# An antibody Fv against the helical face of a phage tail assembly protein

A glutamate projects from a helix of the phage tail assembly protein of Methanobrevibacter sp., and our starting Fv meets it with an arginine and an asparagine from CDR-H2. All structures and binding outcomes here are computed predictions, with nothing measured at the bench.

Target sequence: MGTELEKVNAGKVTLMIHGKEREIKFGFSAWAKLEEEYNGLKNLEKLQKDVEERPFKVIPHLLFIGLLDKEGVTEENILDDYGLNDIEMITEVFNRAIYGSLPQEESSKTEVEAK

Starting Fv: VH: QVQLVQSGAEVKKPGSSVKVSCKASGGTFSSSSIHWVRQAPGQGLEWIGRINLITDKINYNQKFKGRATITADKSTSTAYMELSSLRSEDTAVYYCARASLFLGYLPEYWGQGTLVTVSS VL: QIQLTQSPSSLSASVGDRVTITCSASSSVYDIYWYQQKPGKAPKAWIYYTNHLASGVPSRFSGSGSGTDYTLTISSLQPEDFATYYCQQFSNYTATFGGGTKVEIK

In silico complex, binder last:
């Protein structure tokens, strides 16, 4: 079984949702929603706190924001096929989708002061 | 603001056990993971194991399987690590560290460390 | 178990130098995490997910890599960067650390 995260390294992250492999990606509209809620992820502490306090509401909400194919999917049913033991895998999928989309990649690759 | 406060230093004889406590404050204890990491004098970091407080799953470094026991008491926001059959090479600073669910498995907040000295 | 090999084990460099630390995994990993540790202190999370700086980390730090080969780079070394840096991976619900790289300022 190969790694499922090769899709993250190529900028594509997927999760099985309602029997279908669906992509999670933070494009312009998803970023706009996150900016409204979390100031474009500049406030990662607030995001972490929200997930810690209400994981079962916040995680489905964030996944739904990034879900490209929303056919038949709502925030309330997006994770219906998963259980408590899947929470770490589900958050890892979200984290890889969000961190792979962050604008800071240029600053982490440059030898000169990244901006 | 997350704070982790560990129990005090201990001096132990070979063959005995030690139980280090780690009391968390701030943040949501029950939706995080607690990791245990040790560092022998002049040496690097060595991961012992962790407990996921949502799932109650515990995972150990195979090196410590059979000797390390990780537990937690959610009512007091306290995690514990017990290491048995101590040897002199177990002399180290033992750290607890908390990883939020969002970061999943990455220890972000660290306790002050507990020196355990194992000597005859 | 995935083994992480850091190189070099120690280095000395002058203020303003570009410093590169490598972390090589025995098999492919998803991402590498970096910690900074100063003498007598607990480690601090420094870089998440290969290339994302932790809060408060100066922009002269960067991370890169994929598969088995990862790096931490300091573009212009400063006196406060004296520390030991550890890489870490997490897979199959277990973690391993690299052996550390001690950075000394000349």
């Amino acid at each position: 079984m190969g790694t499922e995260l090769e899709k993250v390294n190529a900028g594509k992250v997927t999760l099985m949702i309602h029997g279908k492999e669906r992509e999670i990606k933070f494009g312009f509209s998803a970023w706009a929603k996150l900016e409204e809620e979390y100031n474009g992820l500049k406030n990662l502490e607030k995001l972490q706190k929200d997930v810690e306090e209400r994981p079962f509401k916040v995680i489905p909400h964030l996944l739904f924001i990034g879900l490209l194919d929303k056919e038949g999917v709502t925030e309330e049913n997006i994770l219906d096929d998963y259980g408590l033991n899947d929470i770490e895998m589900i958050t890892e999928v979200f984290n890889r989708a969000i961190y792979g989309s962050l604008p800071q990649e240029e600053s982490s690759k440059t030898e000169v002061e990244a901006k | 603001q997350v704070q982790l406060v560990q129990s005090g230093a201990e001096v132990k004889k070979p063959g005995s056990s030690v139980k280090v406590s780690c009391k968390a404050s701030g943040g949501t204890f029950s939706s995080s993971s607690i990791h245990w990491v040790r560092q022998a004098p002049g040496q690097g970091l060595e991961w012992i194991g962790r407990i996921n407080l949502i799932t109650d799953k515990i995972n150990y470094n195979q090196k410590f399987k059979g000797r390390a026991t990780i537990t937690a008491d959610k009512s007091t926001s306290t995690a514990y690590m017990e290491l048995s059959s101590l040897r002199s090479e177990d002399t180290a600073v033992y750290y607890c560290a908390r990883a939020s669910l969002f970061l999943g498995y990455l220890p972000e907040y660290w306790g002050q460390g507990t020196l355990v000295t194992v000597s005859s | 178990q995935i083994q992480l090999t850091q190189s070099p084990s120690s280095l000395s460099a002058s203020v303003g130098d570009r410093v590169t630390i490598t972390c090589s995994a025995s098999s492919s990993v998803y991402d590498i995490y970096w910690y900074q540790q100063k003498p007598g202190k607990a480690p601090k999370a420094w870089i998440y997910y290969t290339n994302h700086l932790a809060s408060g980390v100066p922009s002269r730090f960067s991370g890169s890599g994929s598969g088995t080969d990862y790096t931490l780079t300091i573009s212009s070394l400063q006196p406060e960067d004296f520390a030991t840096y550890y890489c870490q991976q997490f897979s199959n619900y277990t973690a391993t650390f690299g052996g550390g790289t001690k950075v000394e300022i000349k």

Numbering is sequential along each chain. Antibody residues are marked heavy or light, and the others, including that glutamate, Glu88, belong to the target.

## The heavy loops around Glu88

The first trial concerns heavy Gly104Trp, and predicted binding holds. The CDR-H3 glycine only grazes Glu88, whereas the tryptophan lies against Ile87 and Glu88 and hydrogen-bonds to Thr91. The pose shifts, and the added contacts bring no clear gain, so the starting design stays.

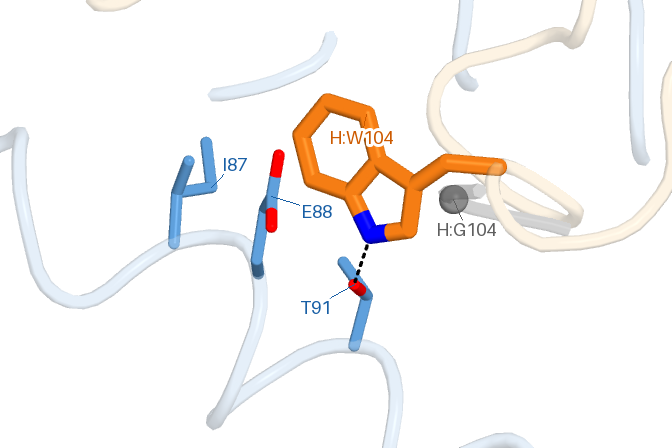
Heavy Gly104Trp beside Ile87, Glu88 and Thr91, with the old side chain gray, the new one orange and target residues blue. In every panel, a dashed line is a polar contact in that particular model; the discussion ignores those that don't recur across predictions.

Heavy Phe102Leu leaves the Fv about as good a binder in the model. The CDR-H3 phenylalanine rests against Gln48, Val51 and Phe94, with a backbone hydrogen bond to Asn95. In a shifted pose, the smaller leucine merely brushes Val51, Thr91, Phe94 and Asn95. The ring seems dispensable, but the substitution is not kept.

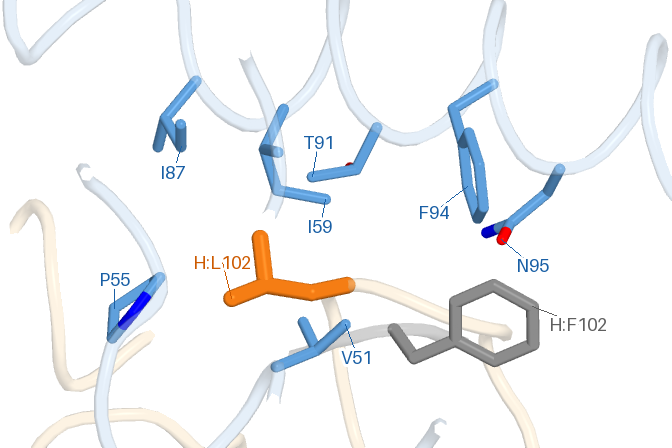
Heavy Phe102Leu among target residues including Val51, Thr91, Phe94 and Asn95.

Built into the starting design, heavy Asn52Asp roughly preserves predicted binding. The asparagine's hydrogen bond to Glu88 gives way to a close approach of like charges. A new bond from heavy Tyr105 to the Glu88 backbone may offset the repulsion. The asparagine stays.

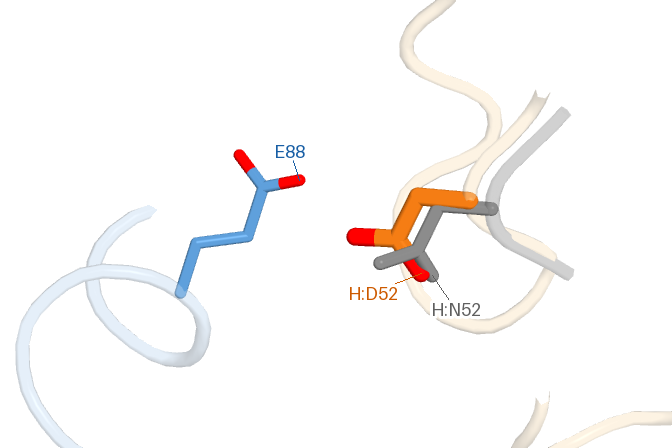
Heavy Asn52Asp next to target Glu88.

## The light-chain flank and its heavy-chain partners

Heavy Asn52Arg + light His52Val is a probable impairment to predicted binding. Beforehand, the asparagine bonds to Glu88 and the CDR-L2 histidine sits against Tyr99 and Leu102. The variant cannot be placed reliably on the target, so contacts cannot explain the loss, and the pair is dropped.

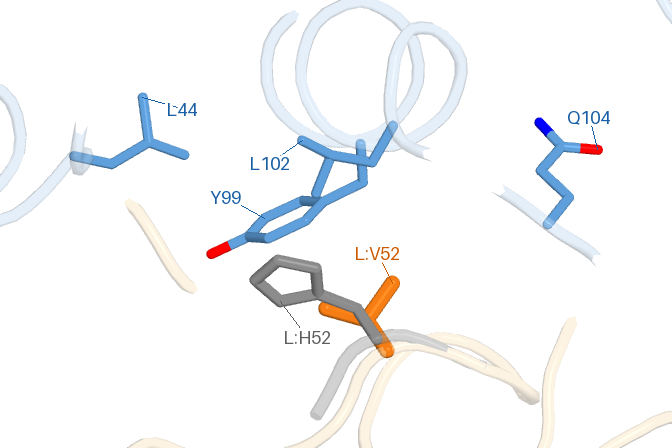
Light His52Val with target Leu44, Tyr99, Leu102 and Gln104.

With light Tyr30Ser + light His52Arg, computed binding holds. The CDR-L1 tyrosine covers Leu5 and Arg96, while serine scarcely reaches Arg96. The new arginine keeps the histidine's packing against Tyr99 and Leu102, and light Tyr49 gains a hydrogen bond to Glu92. Losses and gains may cancel, and neither substitution is adopted.

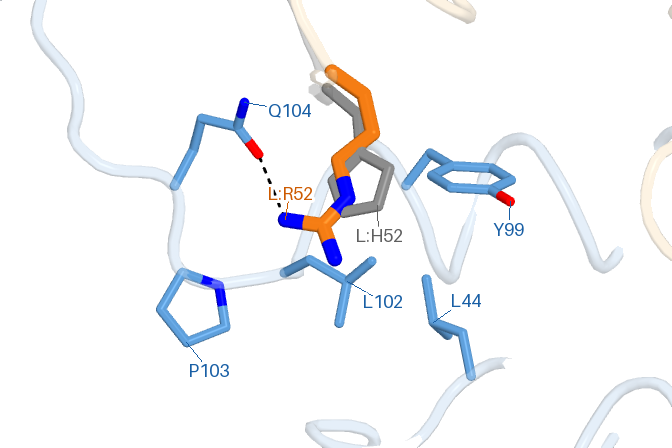
Light His52Arg near target Leu44, Tyr99, Leu102, Pro103 and Gln104.

Heavy Glu108Gln + light Asn51Thr yields a binder predicted to be about equally good. Heavy position 108 skims Gln48 whether charged or neutral, and light position 51 trades a glancing contact with Glu105 for one with Gln104. Both look peripheral in this pose, and the starting design remains the best design so far.

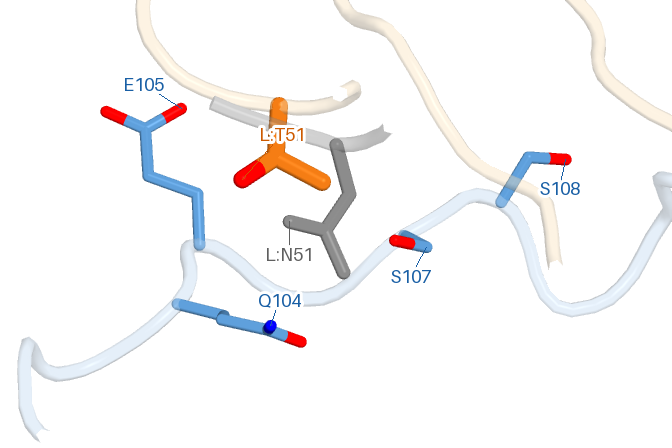
Light Asn51Thr alongside target Gln104, Glu105, Ser107 and Ser108.

## The Val51 patch and its acidic borders

Introduced together, heavy Asn52Ser + heavy Phe102Leu greatly tighten predicted binding, and both are carried forward. Serine keeps the hydrogen bond to Glu88 with a shorter side chain. Leucine now retains the phenylalanine's contacts and adds Leu47. As the pose shifts, heavy Ile54 reaches Pro55 and light Tyr49 bonds to Glu92, while light Asp31 loses its salt bridge to Arg96 and light Tyr93 leaves Glu88.

The leucine alone is neutral, so the gain appears to need the serine, by itself or in combination. Perhaps the shorter donor lets the heavy loops settle more snugly.

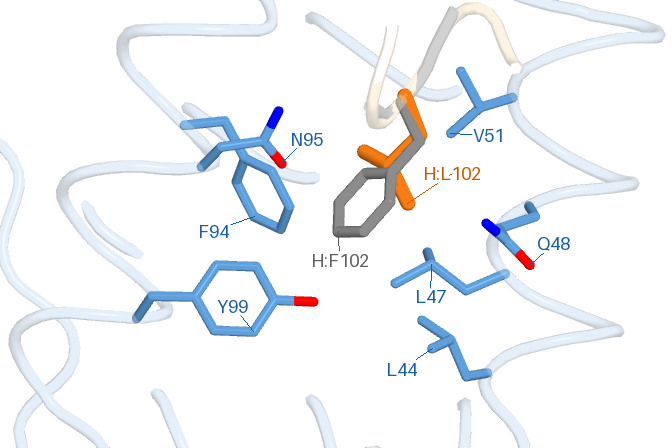
Heavy Phe102Leu amid target residues including Leu47, Gln48, Val51, Phe94 and Asn95.

For heavy Ser31Lys + heavy Ser33Arg, the prediction is a large impairment, and the pair is discarded. In CDR-H1, the lysine touches Glu52 and Pro55 but lacks the serine's hydrogen bond to the Glu52 backbone. The arginine presses on Glu88, which its predecessor only grazes, without forming a salt bridge. The Fv moves, taking heavy Thr28 off Glu52 and heavy Ile54 off Pro55 and Leu84. Bulk seems to outweigh complementary charge here.

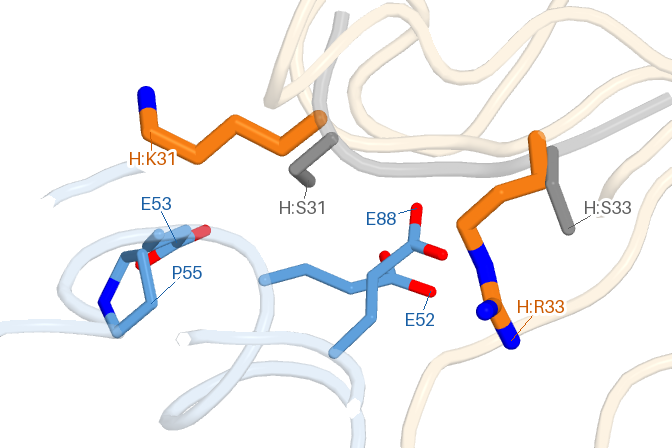
Heavy Ser31Lys + heavy Ser33Arg with target Glu52, Glu53, Pro55 and Glu88.

Next comes heavy Leu101Thr + heavy Leu102Lys, and modelled binding worsens sharply. Threonine exchanges packing on Val51 and Pro55 for contacts with Glu52 and Thr91, plus backbone bonds to Glu52 and Asn95. Lysine keeps only Gln48, giving up Leu47, Val51, Phe94 and the bond to Asn95, and the pose shifts. Polar side chains probably cover this greasy patch poorly, so both leucines stay.

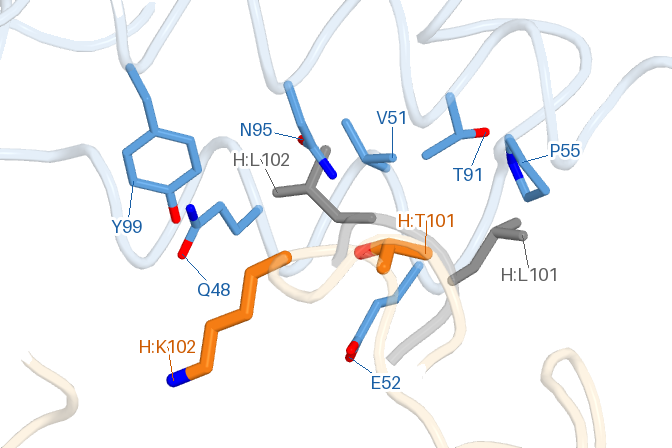
Heavy Leu101Thr + heavy Leu102Lys facing target residues including Gln48, Val51, Glu52 and Pro55.

## The light-chain rim and CDR-H3

Light Ser28Thr + light Asn51Ile makes the Fv a weaker predicted binder and is set aside. Neither residue at light position 28 makes lasting contact. In the best design so far, however, light Asn51 hydrogen-bonds to Gln104, which an isoleucine side chain cannot do. That loss may contribute, as may a shift that takes heavy Ile54 off Leu84.

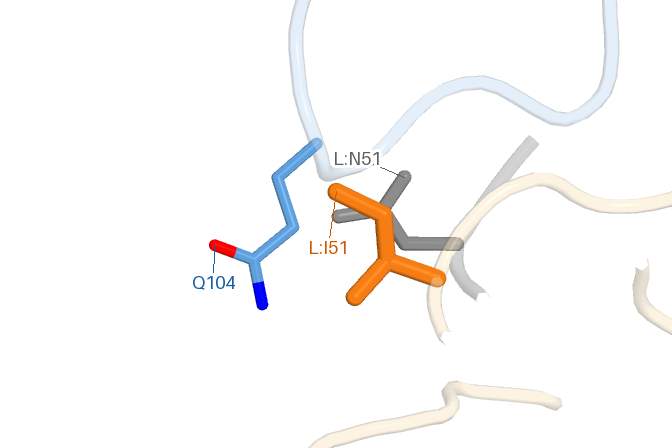
Light Asn51Ile beside target Gln104.

Placed in the best design so far, heavy Arg98Lys + light His52Val greatly loosen computed binding, and neither is kept. Lysine preserves the salt bridge to Glu52. Valine still touches Tyr99 but loses the histidine's bond to its backbone, along with the contact with Leu102. The pose shifts and heavy Leu101 leaves Pro55. The valine appears in both this losing pair and an earlier one, but is never tested alone.

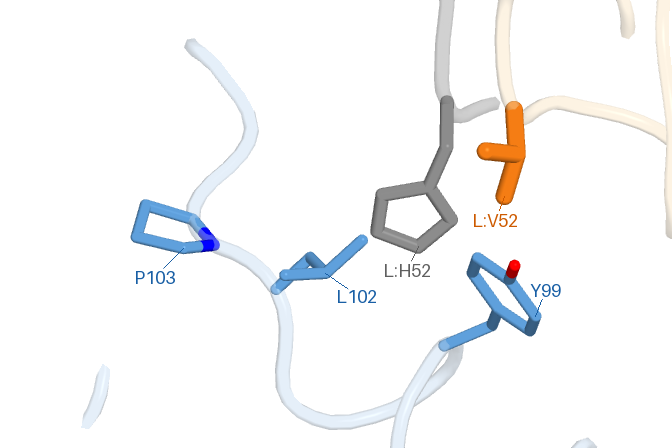
Light His52Val with target Tyr99, Leu102 and Pro103.

Heavy Gly104Trp + light Tyr30Ser is a probable improvement in modelled binding, and both go forward. Where glycine has no stable contact, tryptophan lies on Glu88 and hydrogen-bonds to its backbone and to Thr91. The serine gives up the tyrosine's packing on Arg96, just brushing it and Lys115. In the adjusted pose, heavy Ser100 meets Gln48, the heavy Leu101 backbone bonds to Glu52, and heavy Tyr105 bonds to Asn95. Each substitution appears earlier in a neutral trial, so the benefit presumably depends on their pairing or on the changed background.

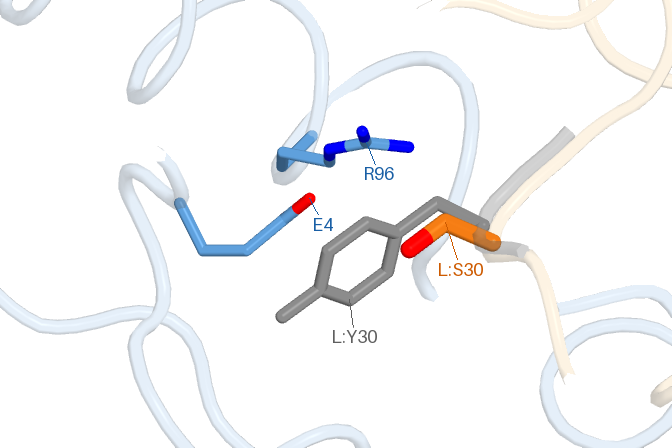
Light Tyr30Ser near target Glu4 and Arg96, with the old binder laid onto the new pose.

## Opposite the helical glutamates

For heavy Tyr105Lys on its own, predicted binding improves, and the lysine is kept. The CDR-H3 tyrosine rests on Glu92 and bonds to Asn95. Lysine keeps the packing and trades that bond for a salt bridge to Glu92. Charge pairing is the likely reason, though the pose also shifts, bringing light Tyr48 onto Tyr99 and light Tyr49 onto Glu92.

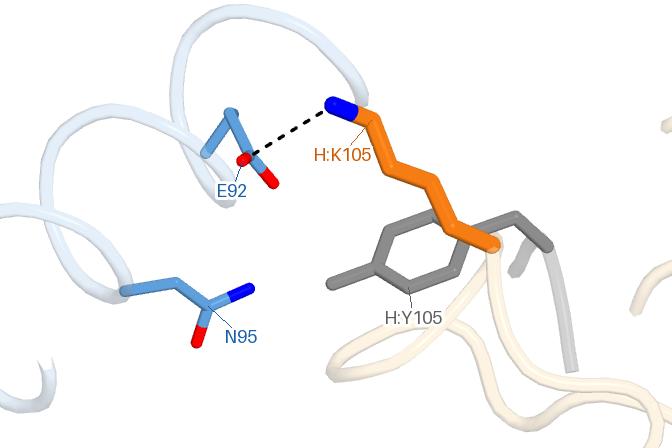
Heavy Tyr105Lys beside target Glu92 and Asn95.

Heavy Ser52Glu + light His52Leu leaves a far weaker binder in the model and is dropped. Leucine maintains the histidine's contact with Tyr99, but the glutamate replaces a hydrogen bond to Glu88 with a like charge. Heavy Ile54 loses Pro55, heavy Lys57 its packing on Asn85, and heavy Leu101 its bond to Glu52. Aspartate is tolerated here in the starting design, so charge alone is an incomplete explanation. Glutamate's length, the different pose or the leucine may also matter.

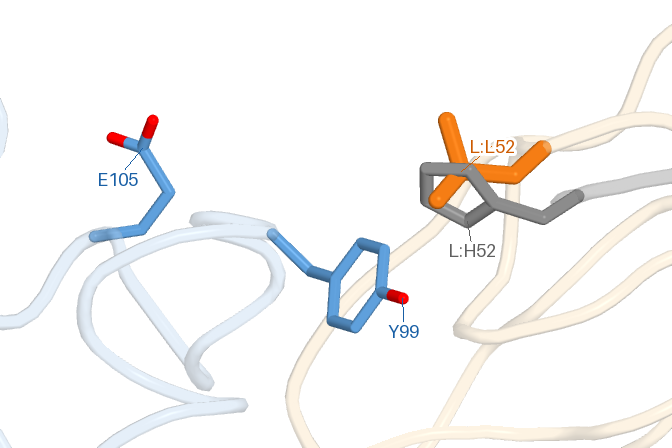
Light His52Leu with target Tyr99 and Glu105.

Engineered into the best design so far, heavy Ser100Lys + heavy Leu101Met loosen predicted binding severely and are not retained. Lysine keeps the serine's hydrogen bond to Gln48 and also touches Glu52. Methionine holds Val51 and Ile87 but loses Pro55. As the pose moves, heavy Leu102 leaves Leu47, and heavy Thr28 and heavy Glu108 lose their bonds to Glu52 and Gln48, respectively. The longer side chains may unseat a closely fitted loop.

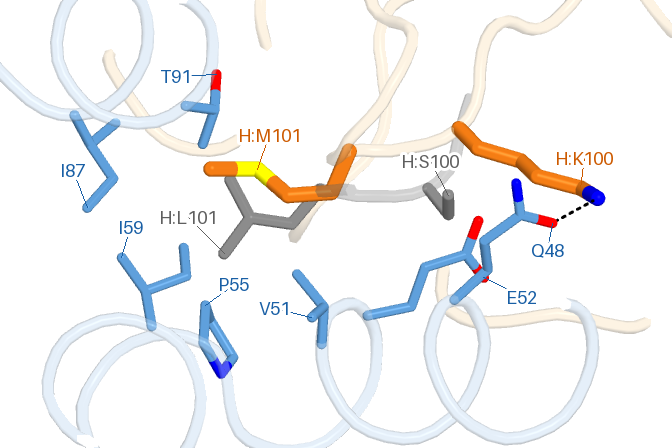
Heavy Ser100Lys + heavy Leu101Met among target residues including Gln48, Val51, Glu52, Pro55 and Ile87.

## The whole interface

The best design overall carries heavy Asn52Ser + heavy Phe102Leu + heavy Gly104Trp + heavy Tyr105Lys + light Tyr30Ser. It is predicted to bind far better than the start, with a confidently modelled interface.

Final Fv: VH: QVQLVQSGAEVKKPGSSVKVSCKASGGTFSSSSIHWVRQAPGQGLEWIGRISLITDKINYNQKFKGRATITADKSTSTAYMELSSLRSEDTAVYYCARASLLLWKLPEYWGQGTLVTVSS VL: QIQLTQSPSSLSASVGDRVTITCSASSSVSDIYWYQQKPGKAPKAWIYYTNHLASGVPSRFSGSGSGTDYTLTISSLQPEDFATYYCQQFSNYTATFGGGTKVEIK

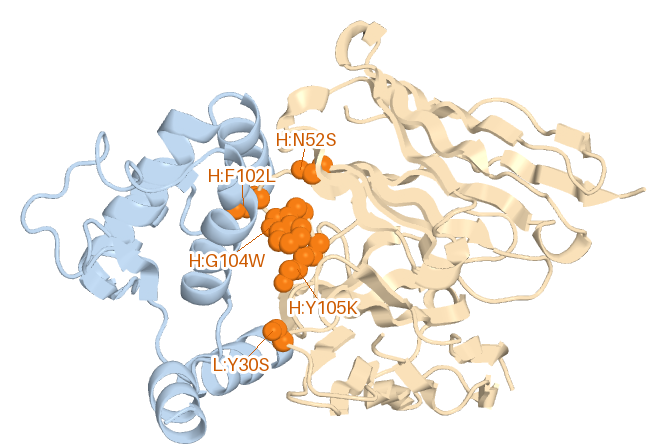
The final complex, with the target pale blue, the binder pale orange and side chains that differ from the start as orange spheres.

The predictions favor a hydrophobic center ringed by well-placed polar partners. Leucines at heavy 101 and 102 cover Leu47, Val51, Pro55, Ile87 and Phe94, with heavy Ile54 extending the cover to Leu84. Each bordering glutamate takes a cation: heavy Arg98 for Glu52, heavy Arg50 for Glu88 and heavy Lys105 for Glu92, the last being the only gain traced to a single substitution. Around Glu88, the favored combination includes a small donor at heavy 52 and tryptophan at heavy 104, while light Tyr48, light Tyr49 and light His52 gather around Tyr99.

The warnings come from paired substitutions, so individual blame is uncertain. The predictions favor avoiding polar replacements for the central leucines, long charged side chains at heavy 31, 33, 52 and 100, and aliphatic replacements at light 51 and 52. On this modelled surface, positive charge seems to help only where it reaches a carboxylate while leaving the hydrophobic packing intact.